Student: The target is a bacterial host cell division inhibitor Icd-like protein: MANIFCGKVTRNKTYLVSGYAVTRKGYTRSAQVTVEALSRDDAIIRATAQLCWEGLKYFKALRVLEITTPLISKLH

The starting design is an antibody Fv: VH: QVQLVQSGAEVKKPGASVKVSCKAFGYTFTDDAMHWVRQAPGQGLEWVGWIFPEVGVTNYAQKFQGRVTMTRDTSISTAYMELSRLRSDDTAVYYCARDGDPYTSPRALEYWGQGTMVTVSS VL: DIQMTQSPSSVSASVGDRVTIACRASQSISNYLNWYQQRPGKAPQLLIYAASSLQSGVPSRFSGSGSGTDFTLTINSLQPEDFATYYCQQMKSPPSTFGGGTKLEIK

Predicted structure:
Amino acid sequence: MANIFCGKVTRNKTYLVSGYAVTRKGYTRSAQVTVEALSRDDAIIRATAQLCWEGLKYFKALRVLEITTPLISKLH
Amino acid sequence: QVQLVQSGAEVKKPGASVKVSCKAFGYTFTDDAMHWVRQAPGQGLEWVGWIFPEVGVTNYAQKFQGRVTMTRDTSISTAYMELSRLRSDDTAVYYCARDGDPYTSPRALEYWGQGTMVTVSS
Amino acid sequence: DIQMTQSPSSVSASVGDRVTIACRASQSISNYLNWYQQRPGKAPQLLIYAASSLQSGVPSRFSGSGSGTDFTLTINSLQPEDFATYYCQQMKSPPSTFGGGTKLEIK
């Protein structure tokens, strides 16, 4: 989703956030999720919330990878 | 038996804040997420957000982002929802509701509090 | 966000009738669809979870079907206590969202 303010175009970026979390049964396992976010720190917050929704608590991010997508500059 | 008991009705002026409590009985409070759902008079149900009490992780509906804060006190098995900068269209019954069993099937709001009426008027 | 469209908004029916209520999601929610009954002045009560699973204590005249985007609640042989408002809800992803409700009234 592109955000436009004062004539500037601002877009969320796509991040793959990877790390480990704890299941509700107490097991530690690897976890990752792709989120749309404004920054690396925002991506960690969004990933933590999404994984917790899915039952994976105590998420610790180990890697945040921005997935670069070419901007589409033409209007159709 | 699982029971959710909410704080009493509130009357507020526009611009004020309100904090509603929801005390949980009959289950391990930290094991299951708590949702907040509101219903304006004569209207449908509207999801406000949720909190996972063990870690305090929250997620809010976009329209409430920046005005709502969900917290909990695990020592007394109580969840809280605070809504600030109240407007007349925030007049509603606010419910807390516990998720069902997140590990065995898709999630559901199996147990509900009795509701807390919040009235915002000049 | 996932929008839930519920229809009809109201229906009049008699005791003993069969009623169906529809709920449509703006994108696939798999089977993460719940149905609630709400009587006037009361909190909602869970009827069906996972699209088709009957909650404990709910009469067998209630049934749910569907997956993906199109879901149906069916009430067979209506009883006087079934006159209430019914809501669907998606729990696939946050923010969770409800349908607009269906008020079931006595004819």

How does it sit on the target?

Tutor: All structures and binding changes here are computed from modelled interfaces, not measured. HC and LC mark the binder's heavy and light chains, each numbered sequentially; residues without either label are the target's.

The target's helical Trp53 is surrounded by HC His35, HC Trp47, HC Trp50, HC Arg107, LC Met91 and LC Pro94, and hydrogen-bonds to the LC Lys92 backbone. CDR-H2 covers Ala49 and Cys52 on that helix and reaches loop residues Lys57 and Tyr58. HC Asp31 and HC Tyr103 meet Arg24 in another loop.

Student: In CDR-H3, HC Tyr103 rests against Arg24, while HC Arg107 lies against Trp53 and hydrogen-bonds to its backbone. How would you characterise the impact of HC Tyr103Ile with HC Arg107Asn on the bound state?

Tutor: It is predicted to be greatly destabilised. No reliable pose emerges, so I can only infer that the shorter side chains give up useful contacts. The start remains the working design.

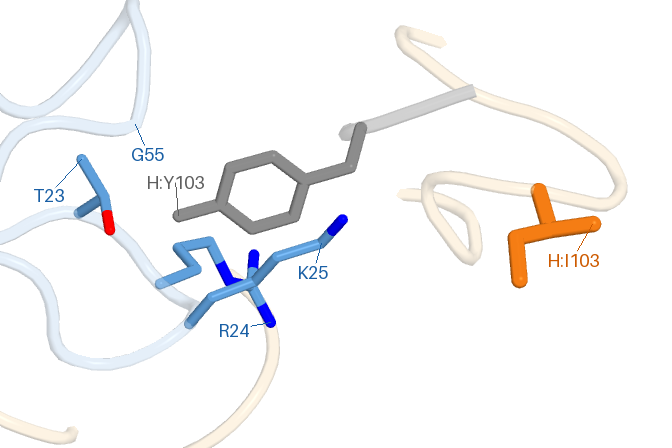
HC Tyr103Ile laid onto the earlier pose near target Arg24 and Gly55, with the old side chain gray, the new one orange and target residues blue. Dashes in these pictures mark polar contacts in a single prediction; a bond that most other predictions lack is treated as absent in the text.

Student: HC Phe52 in CDR-H2 touches Cys52, and HC Ser105 in CDR-H3 has no lasting contact. Suppose HC Phe52Asp and HC Ser105Asp were present. Would this become a poorer binder?

Tutor: No, a better one, by prediction. HC Asp52 keeps Cys52 and adds a salt bridge to Lys57, which now leans on HC Val55 instead of HC Glu54. HC Val57 gains Thr48, while HC Asp105 finds no partner. The new charge pair is the likeliest cause, though neither edit is isolated. Both enter the working design.

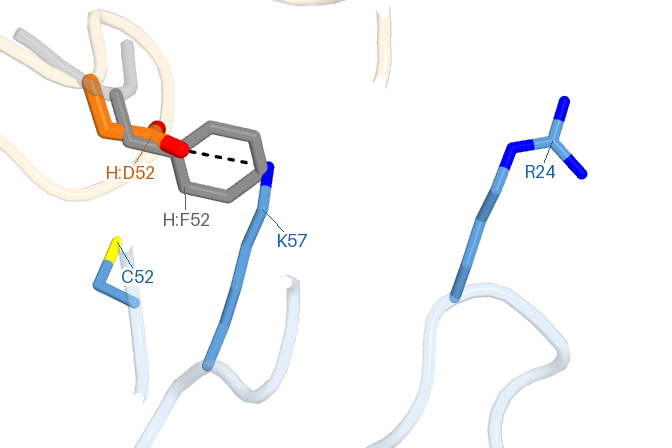
HC Phe52Asp with target Arg24, Cys52 and Lys57.

Student: HC Glu54 in CDR-H2 forms a salt bridge with Lys57 and a hydrogen bond with Tyr58; HC Tyr103 touches Arg24. Is HC Glu54Arg with HC Tyr103Leu harmful or helpful?

Tutor: Harmful, the prediction suggests. HC Arg54 puts a positive charge beside Lys57, which loses its contact with HC Val55, and HC Leu103 rests on Gly55 instead of Arg24. Trading attraction for repulsion probably contributes.

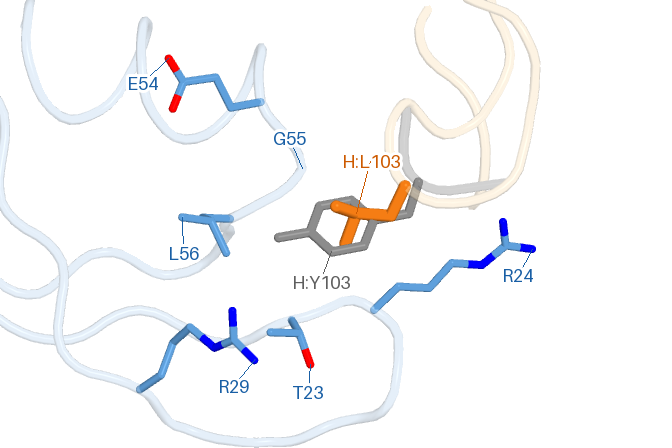
HC Tyr103Leu with target Arg24, Gly55 and their neighbours.

Student: HC Asp52 contacts Cys52 and pairs with Lys57, and LC Pro94 in CDR-L3 lies against Trp53. How do HC Asp52Leu and LC Pro94Glu affect the bound state?

Tutor: The modelled bound state is strongly destabilised, with no trustworthy pose to inspect. Leucine cannot form the salt bridge, and glutamate may be costly to bury beside Trp53.

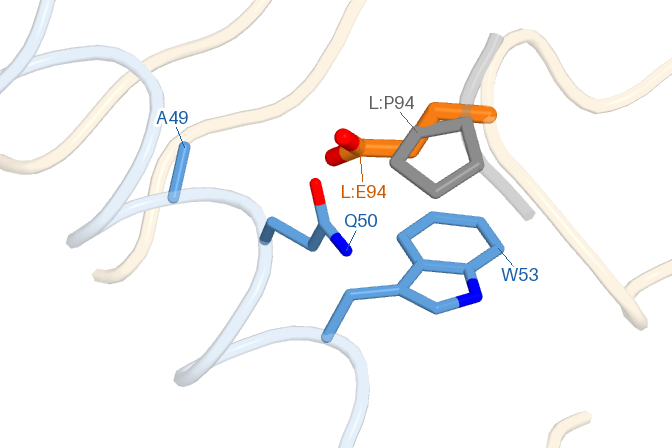
LC Pro94Glu with target Ala49, Gln50 and Trp53.

Student: HC Arg107 and LC Pro94 both flank Trp53. Would a candidate with HC Arg107Pro and LC Pro94Gln be a poorer binder?

Tutor: Yes, a poorer one is expected. LC Gln94 keeps Trp53 and hydrogen-bonds to the Ala49 backbone, but HC Pro107 loses hold of the target, and HC Val55 leaves Lys57. Proline cannot donate arginine's hydrogen bond, and the new bond apparently fails to compensate.

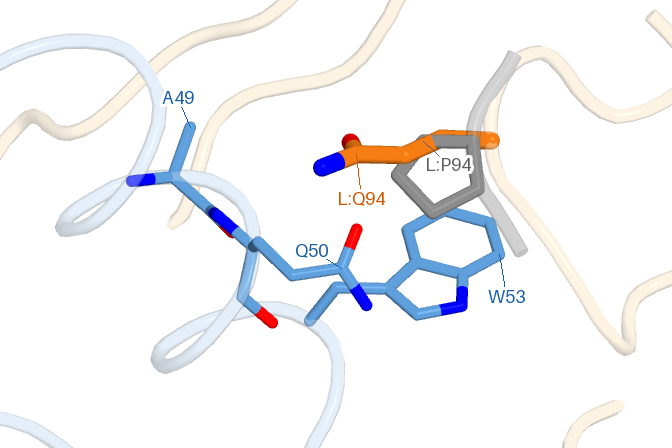
LC Pro94Gln with target Ala49, Gln50 and Trp53.

Student: HC Thr30 in CDR-H1 grazes Lys57, the salt-bridge partner of HC Asp52. Is HC Thr30Ser with HC Asp52Ile harmful or helpful?

Tutor: Very harmful, as modelled. The pose shifts: HC Ser30 has no stable contact and HC Ile52 only brushes Cys52. CDR-H2 loses packing on Thr48, Ala49 and Lys57, although HC Trp47 gains Trp53 and the CDR-H3 backbone hydrogen-bonds to Arg24. Losing the aspartate's charge is again a plausible cause.

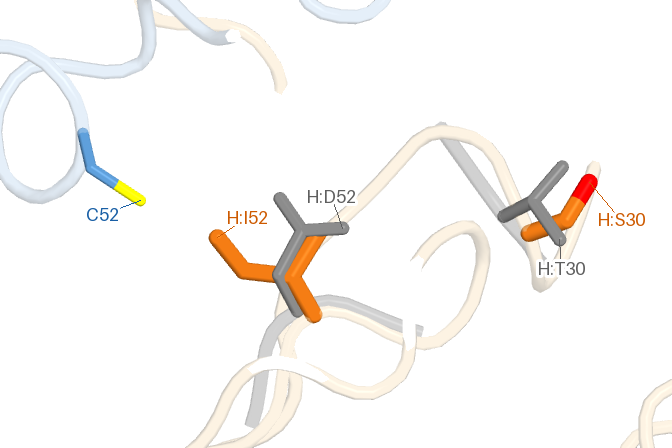
HC Asp52Ile and HC Thr30Ser with target Cys52, the old binder laid onto the new pose.

Student: HC Pro106 in CDR-H3 has no regular contact, and LC Ser93 in CDR-L3 just reaches Trp53. What do HC Pro106Val and LC Ser93Asn do to the bound state?

Tutor: It is predicted to be stabilised, and both join the working design. HC Val106 still lacks a partner, while LC Asn93 lightly touches Gln50 and Trp53. Such faint contacts do not explain the gain.

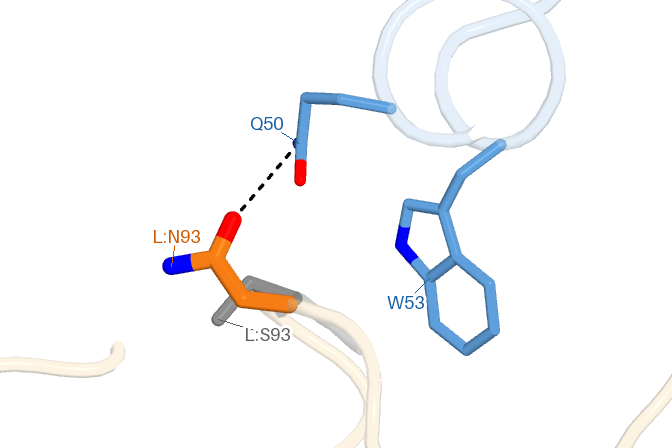
LC Ser93Asn with target Gln50 and Trp53.

Student: HC Thr58 in CDR-H2 skims Ala49, and LC Pro94 sits against Trp53. Suppose HC Thr58Met and LC Pro94Arg were present. Would the binder be poorer?

Tutor: Yes, far poorer in the prediction. HC Met58 still skims Ala49. LC Arg94 reaches Ala49, Gln50 and Trp53, hydrogen-bonding to Gln50, but LC Met91 loses Trp53. The long side chain may disturb the fit around the tryptophan despite its extra contacts.

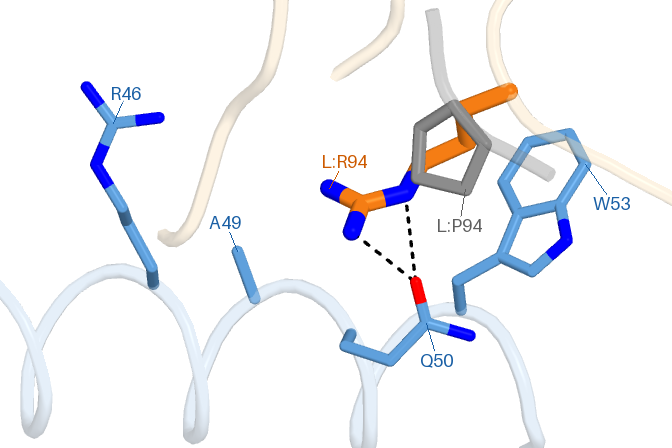
LC Pro94Arg with target Arg46, Ala49, Gln50 and Trp53.

Student: HC Asp32 in CDR-H1 makes no lasting contact, while HC Val57 covers Thr48, Ala49 and Cys52. Is HC Asp32His with HC Val57Ile harmful or helpful?

Tutor: Neither, apparently: predicted binding is about the same, so the working design stays. HC His32 is also unengaged, and HC Ile57 covers the same patch, as suits a similar branched, nonpolar side chain.

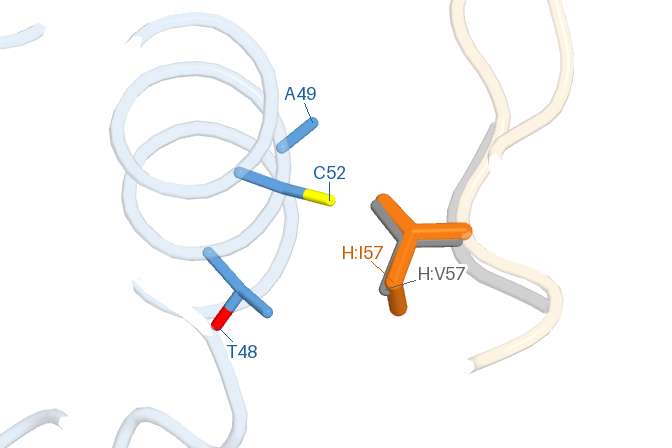
HC Val57Ile with target Thr48, Ala49 and Cys52.

Student: HC Asn59 in CDR-H2 only grazes Ala49. How would you characterise HC Asn59Asp together with HC Asp32His, at that unengaged position?

Tutor: The computed bound state is stabilised, and the working design takes both. HC Asp59 settles against Ala49, while HC His32 still has no partner. Since the histidine brings no evident gain in the previous candidate, the aspartate seems the likelier contributor, perhaps through closer packing.

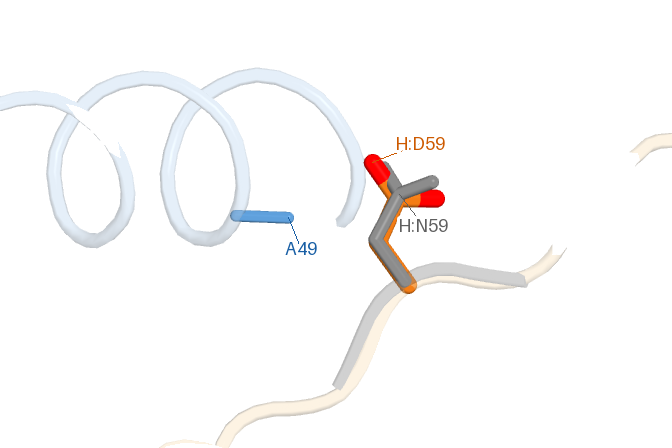
HC Asn59Asp with target Ala49.

Student: HC Glu54 bonds with Lys57 and Tyr58, and LC Asn93 brushes Gln50 and Trp53. Would HC Glu54Trp with LC Asn93Thr make a poorer binder?

Tutor: Yes, a much poorer one is predicted. HC Trp54 hydrogen-bonds to Tyr58 but cannot form the salt bridge, and LC Thr93 brushes only Trp53. A bulky neutral ring seems a poor substitute for an acid beside Lys57.

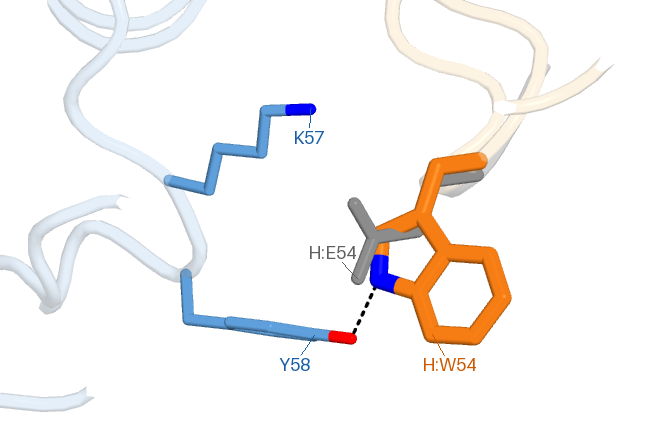
HC Glu54Trp with target Lys57 and Tyr58.

Student: HC Pro102 in CDR-H3 lightly touches Trp53 and Gly55, and LC Pro94 rests on Trp53. Is HC Pro102Lys with LC Pro94Tyr harmful or helpful?

Tutor: Very harmful, by prediction. HC Lys102 just reaches Arg24, and LC Tyr94 lies against Gln50 and Trp53. HC Trp47 gains Trp53, but HC Tyr103 loses its packing on Arg24. Removing the prolines may loosen both loops, and lysine brings like charge towards Arg24.

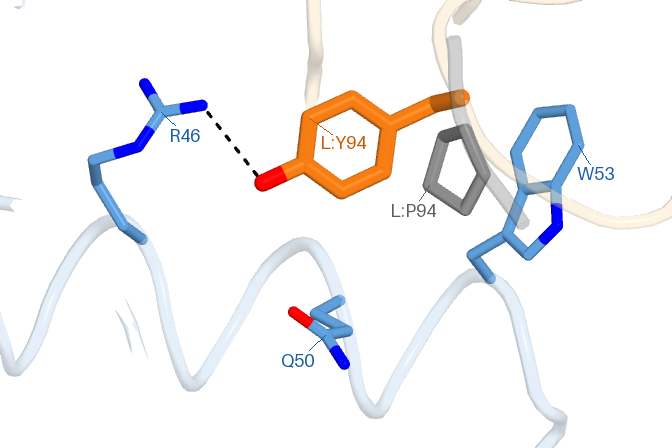
LC Pro94Tyr with target Arg46, Gln50 and Trp53.

Student: HC Val57 now covers Ala49 and Cys52, and HC Thr58 skims Ala49. How do HC Val57Asn and HC Thr58Phe affect the bound state?

Tutor: It is greatly destabilised in the model. HC Asn57 keeps only Cys52, and HC Phe58 still merely skims Ala49. A polar amide probably suits this nonpolar patch badly, though phenylalanine may share the blame.

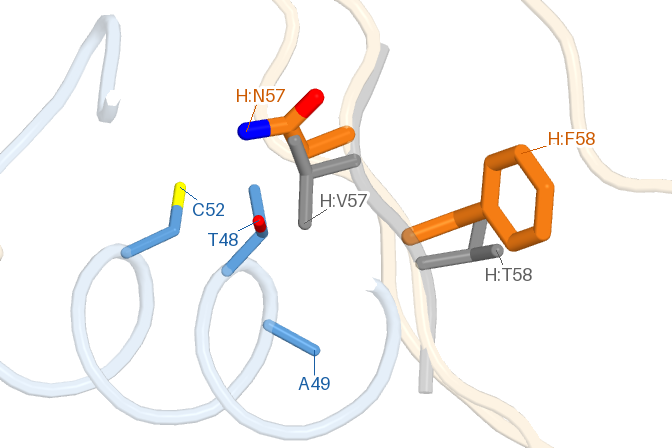
HC Val57Asn and HC Thr58Phe with target Thr48, Ala49 and Cys52.

Student: HC Tyr103 now lies against Arg24 and Gly55, hydrogen-bonding to both backbones, while HC Glu54 holds Lys57 and Tyr58. Suppose HC Glu54Trp and HC Tyr103His were present. Would the binder be poorer?

Tutor: Yes, far poorer, as computed. HC Trp54 retains a bond to Tyr58 without the salt bridge, and the smaller HC His103 makes no steady contact. Weakening both sites at once could account for it.

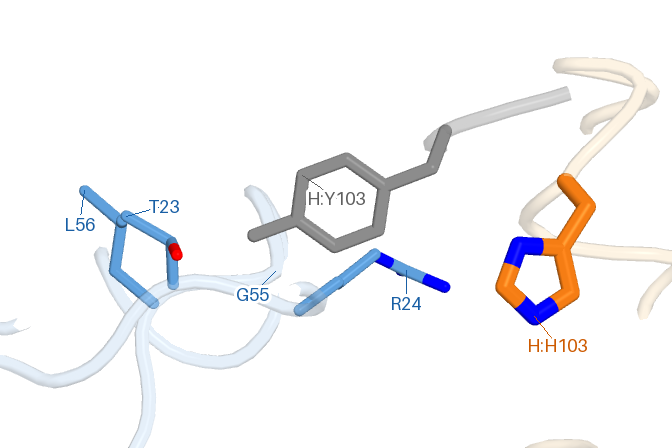
HC Tyr103His with target Thr23, Arg24, Gly55 and Leu56.

Student: HC Trp50 in CDR-H2 spans Cys52 and Trp53, and HC Arg107 hydrogen-bonds to the Trp53 backbone. Is HC Trp50Gln with HC Arg107Lys harmful or helpful?

Tutor: Harmful, the model suggests. Both new side chains touch Trp53, and HC Trp47 joins them, but HC Gln50 misses Cys52 and HC Lys107 lacks the hydrogen bond. Glutamine offers less surface than tryptophan, and lysine may not reproduce arginine's bonding geometry.

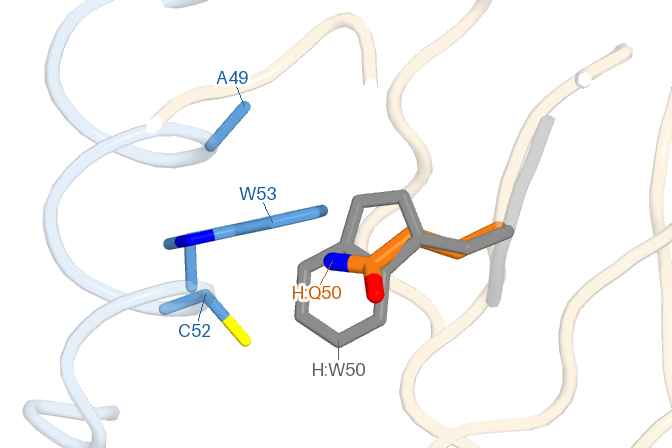
HC Trp50Gln with target Ala49, Cys52 and Trp53.

Student: HC Trp50 covers Cys52 and Trp53, and HC Val57 covers Ala49 and Cys52. What is the impact of HC Trp50Val with HC Val57Leu?

Tutor: The predicted bound state is strongly destabilised. HC Val50 keeps only Trp53, and although HC Leu57 adds Thr48, HC Asp59 comes off Ala49. Valine probably leaves a gap where the large ring sat.

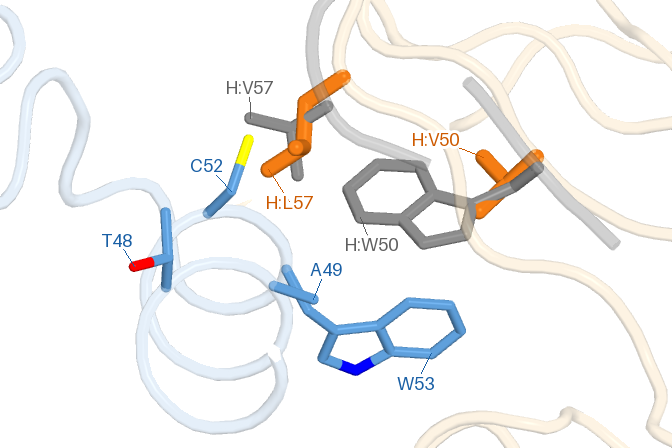
HC Val57Leu and HC Trp50Val with target Thr48, Ala49, Cys52 and Trp53.

Student: HC Glu54 engages Lys57 and Tyr58, and HC Tyr103 engages Arg24 and Gly55. Would a candidate with HC Glu54Arg and HC Tyr103Ala be poorer?

Tutor: Yes, it is expected to bind less well. HC Arg54 sets like charge near Lys57, and HC Ala103 hardly reaches Arg24. Repulsion and lost packing are both plausible. Charge alone, however, does not explain why the HC Trp54 candidates fare worse still.

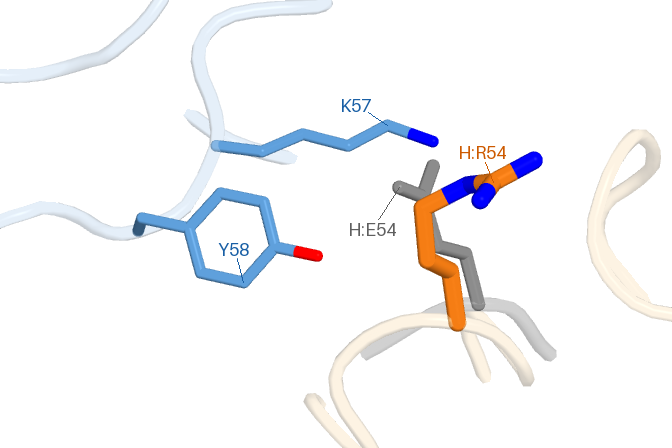
HC Glu54Arg with target Lys57 and Tyr58.

Student: HC Asp31 in CDR-H1 now has no stable contact, and HC Tyr103 has its bonds to Arg24 and Gly55. Is HC Asp31Glu with HC Tyr103Phe harmful or helpful?

Tutor: Neither, going by the prediction, so neither edit is kept. HC Glu31 stays unengaged. HC Phe103 rests on Arg24 but loses Gly55 and the hydrogen bonds, which suggests that the ring matters more than its hydroxyl.

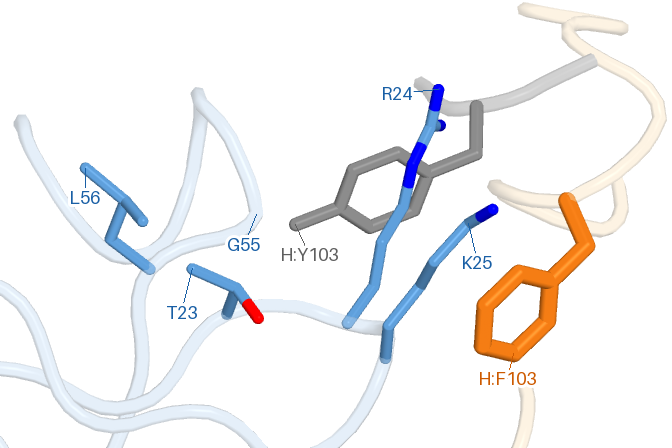
HC Tyr103Phe with target Arg24, Gly55 and their neighbours.

Student: Which design is best overall?

Tutor: The working design carrying HC Asp32His, HC Phe52Asp, HC Asn59Asp, HC Ser105Asp, HC Pro106Val and LC Ser93Asn: VH: QVQLVQSGAEVKKPGASVKVSCKAFGYTFTDHAMHWVRQAPGQGLEWVGWIDPEVGVTDYAQKFQGRVTMTRDTSISTAYMELSRLRSDDTAVYYCARDGDPYTDVRALEYWGQGTMVTVSS VL: DIQMTQSPSSVSASVGDRVTIACRASQSISNYLNWYQQRPGKAPQLLIYAASSLQSGVPSRFSGSGSGTDFTLTINSLQPEDFATYYCQQMKNPPSTFGGGTKLEIK

It is predicted to bind far better than the start, with moderate confidence in its interface, which also includes a salt bridge from HC Asp101 to Arg24.

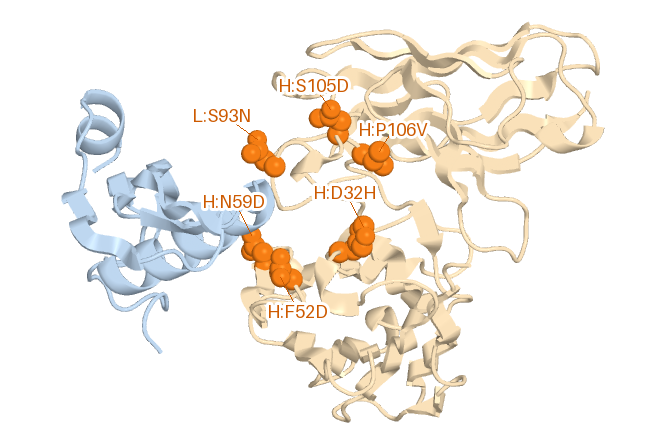
The whole final complex, target pale blue and binder pale orange, with side chains that differ from the start as orange spheres.

Student: What does this target want from a binder?

Tutor: The edits come in pairs, so single-position lessons are inferences. The predictions favor enclosing Trp53 with the broad ring of HC Trp50, the hydrogen-bonding HC Arg107 and the compact LC Pro94, supported by HC His35, LC Met91 and the LC Lys92 backbone. They favor acids facing Lys57, as HC Asp52 and HC Glu54 do, and an aromatic ring, tyrosine or phenylalanine, at HC position 103 against Arg24. Over Ala49 and Cys52, they favor valine or isoleucine at HC position 57, with HC Asp59 alongside.

They disfavor nonpolar or positive replacements for the acids near Lys57, smaller side chains at HC positions 50, 103 and 107, a polar one at HC position 57, and long or bulky replacements for LC Pro94, even when those add contacts.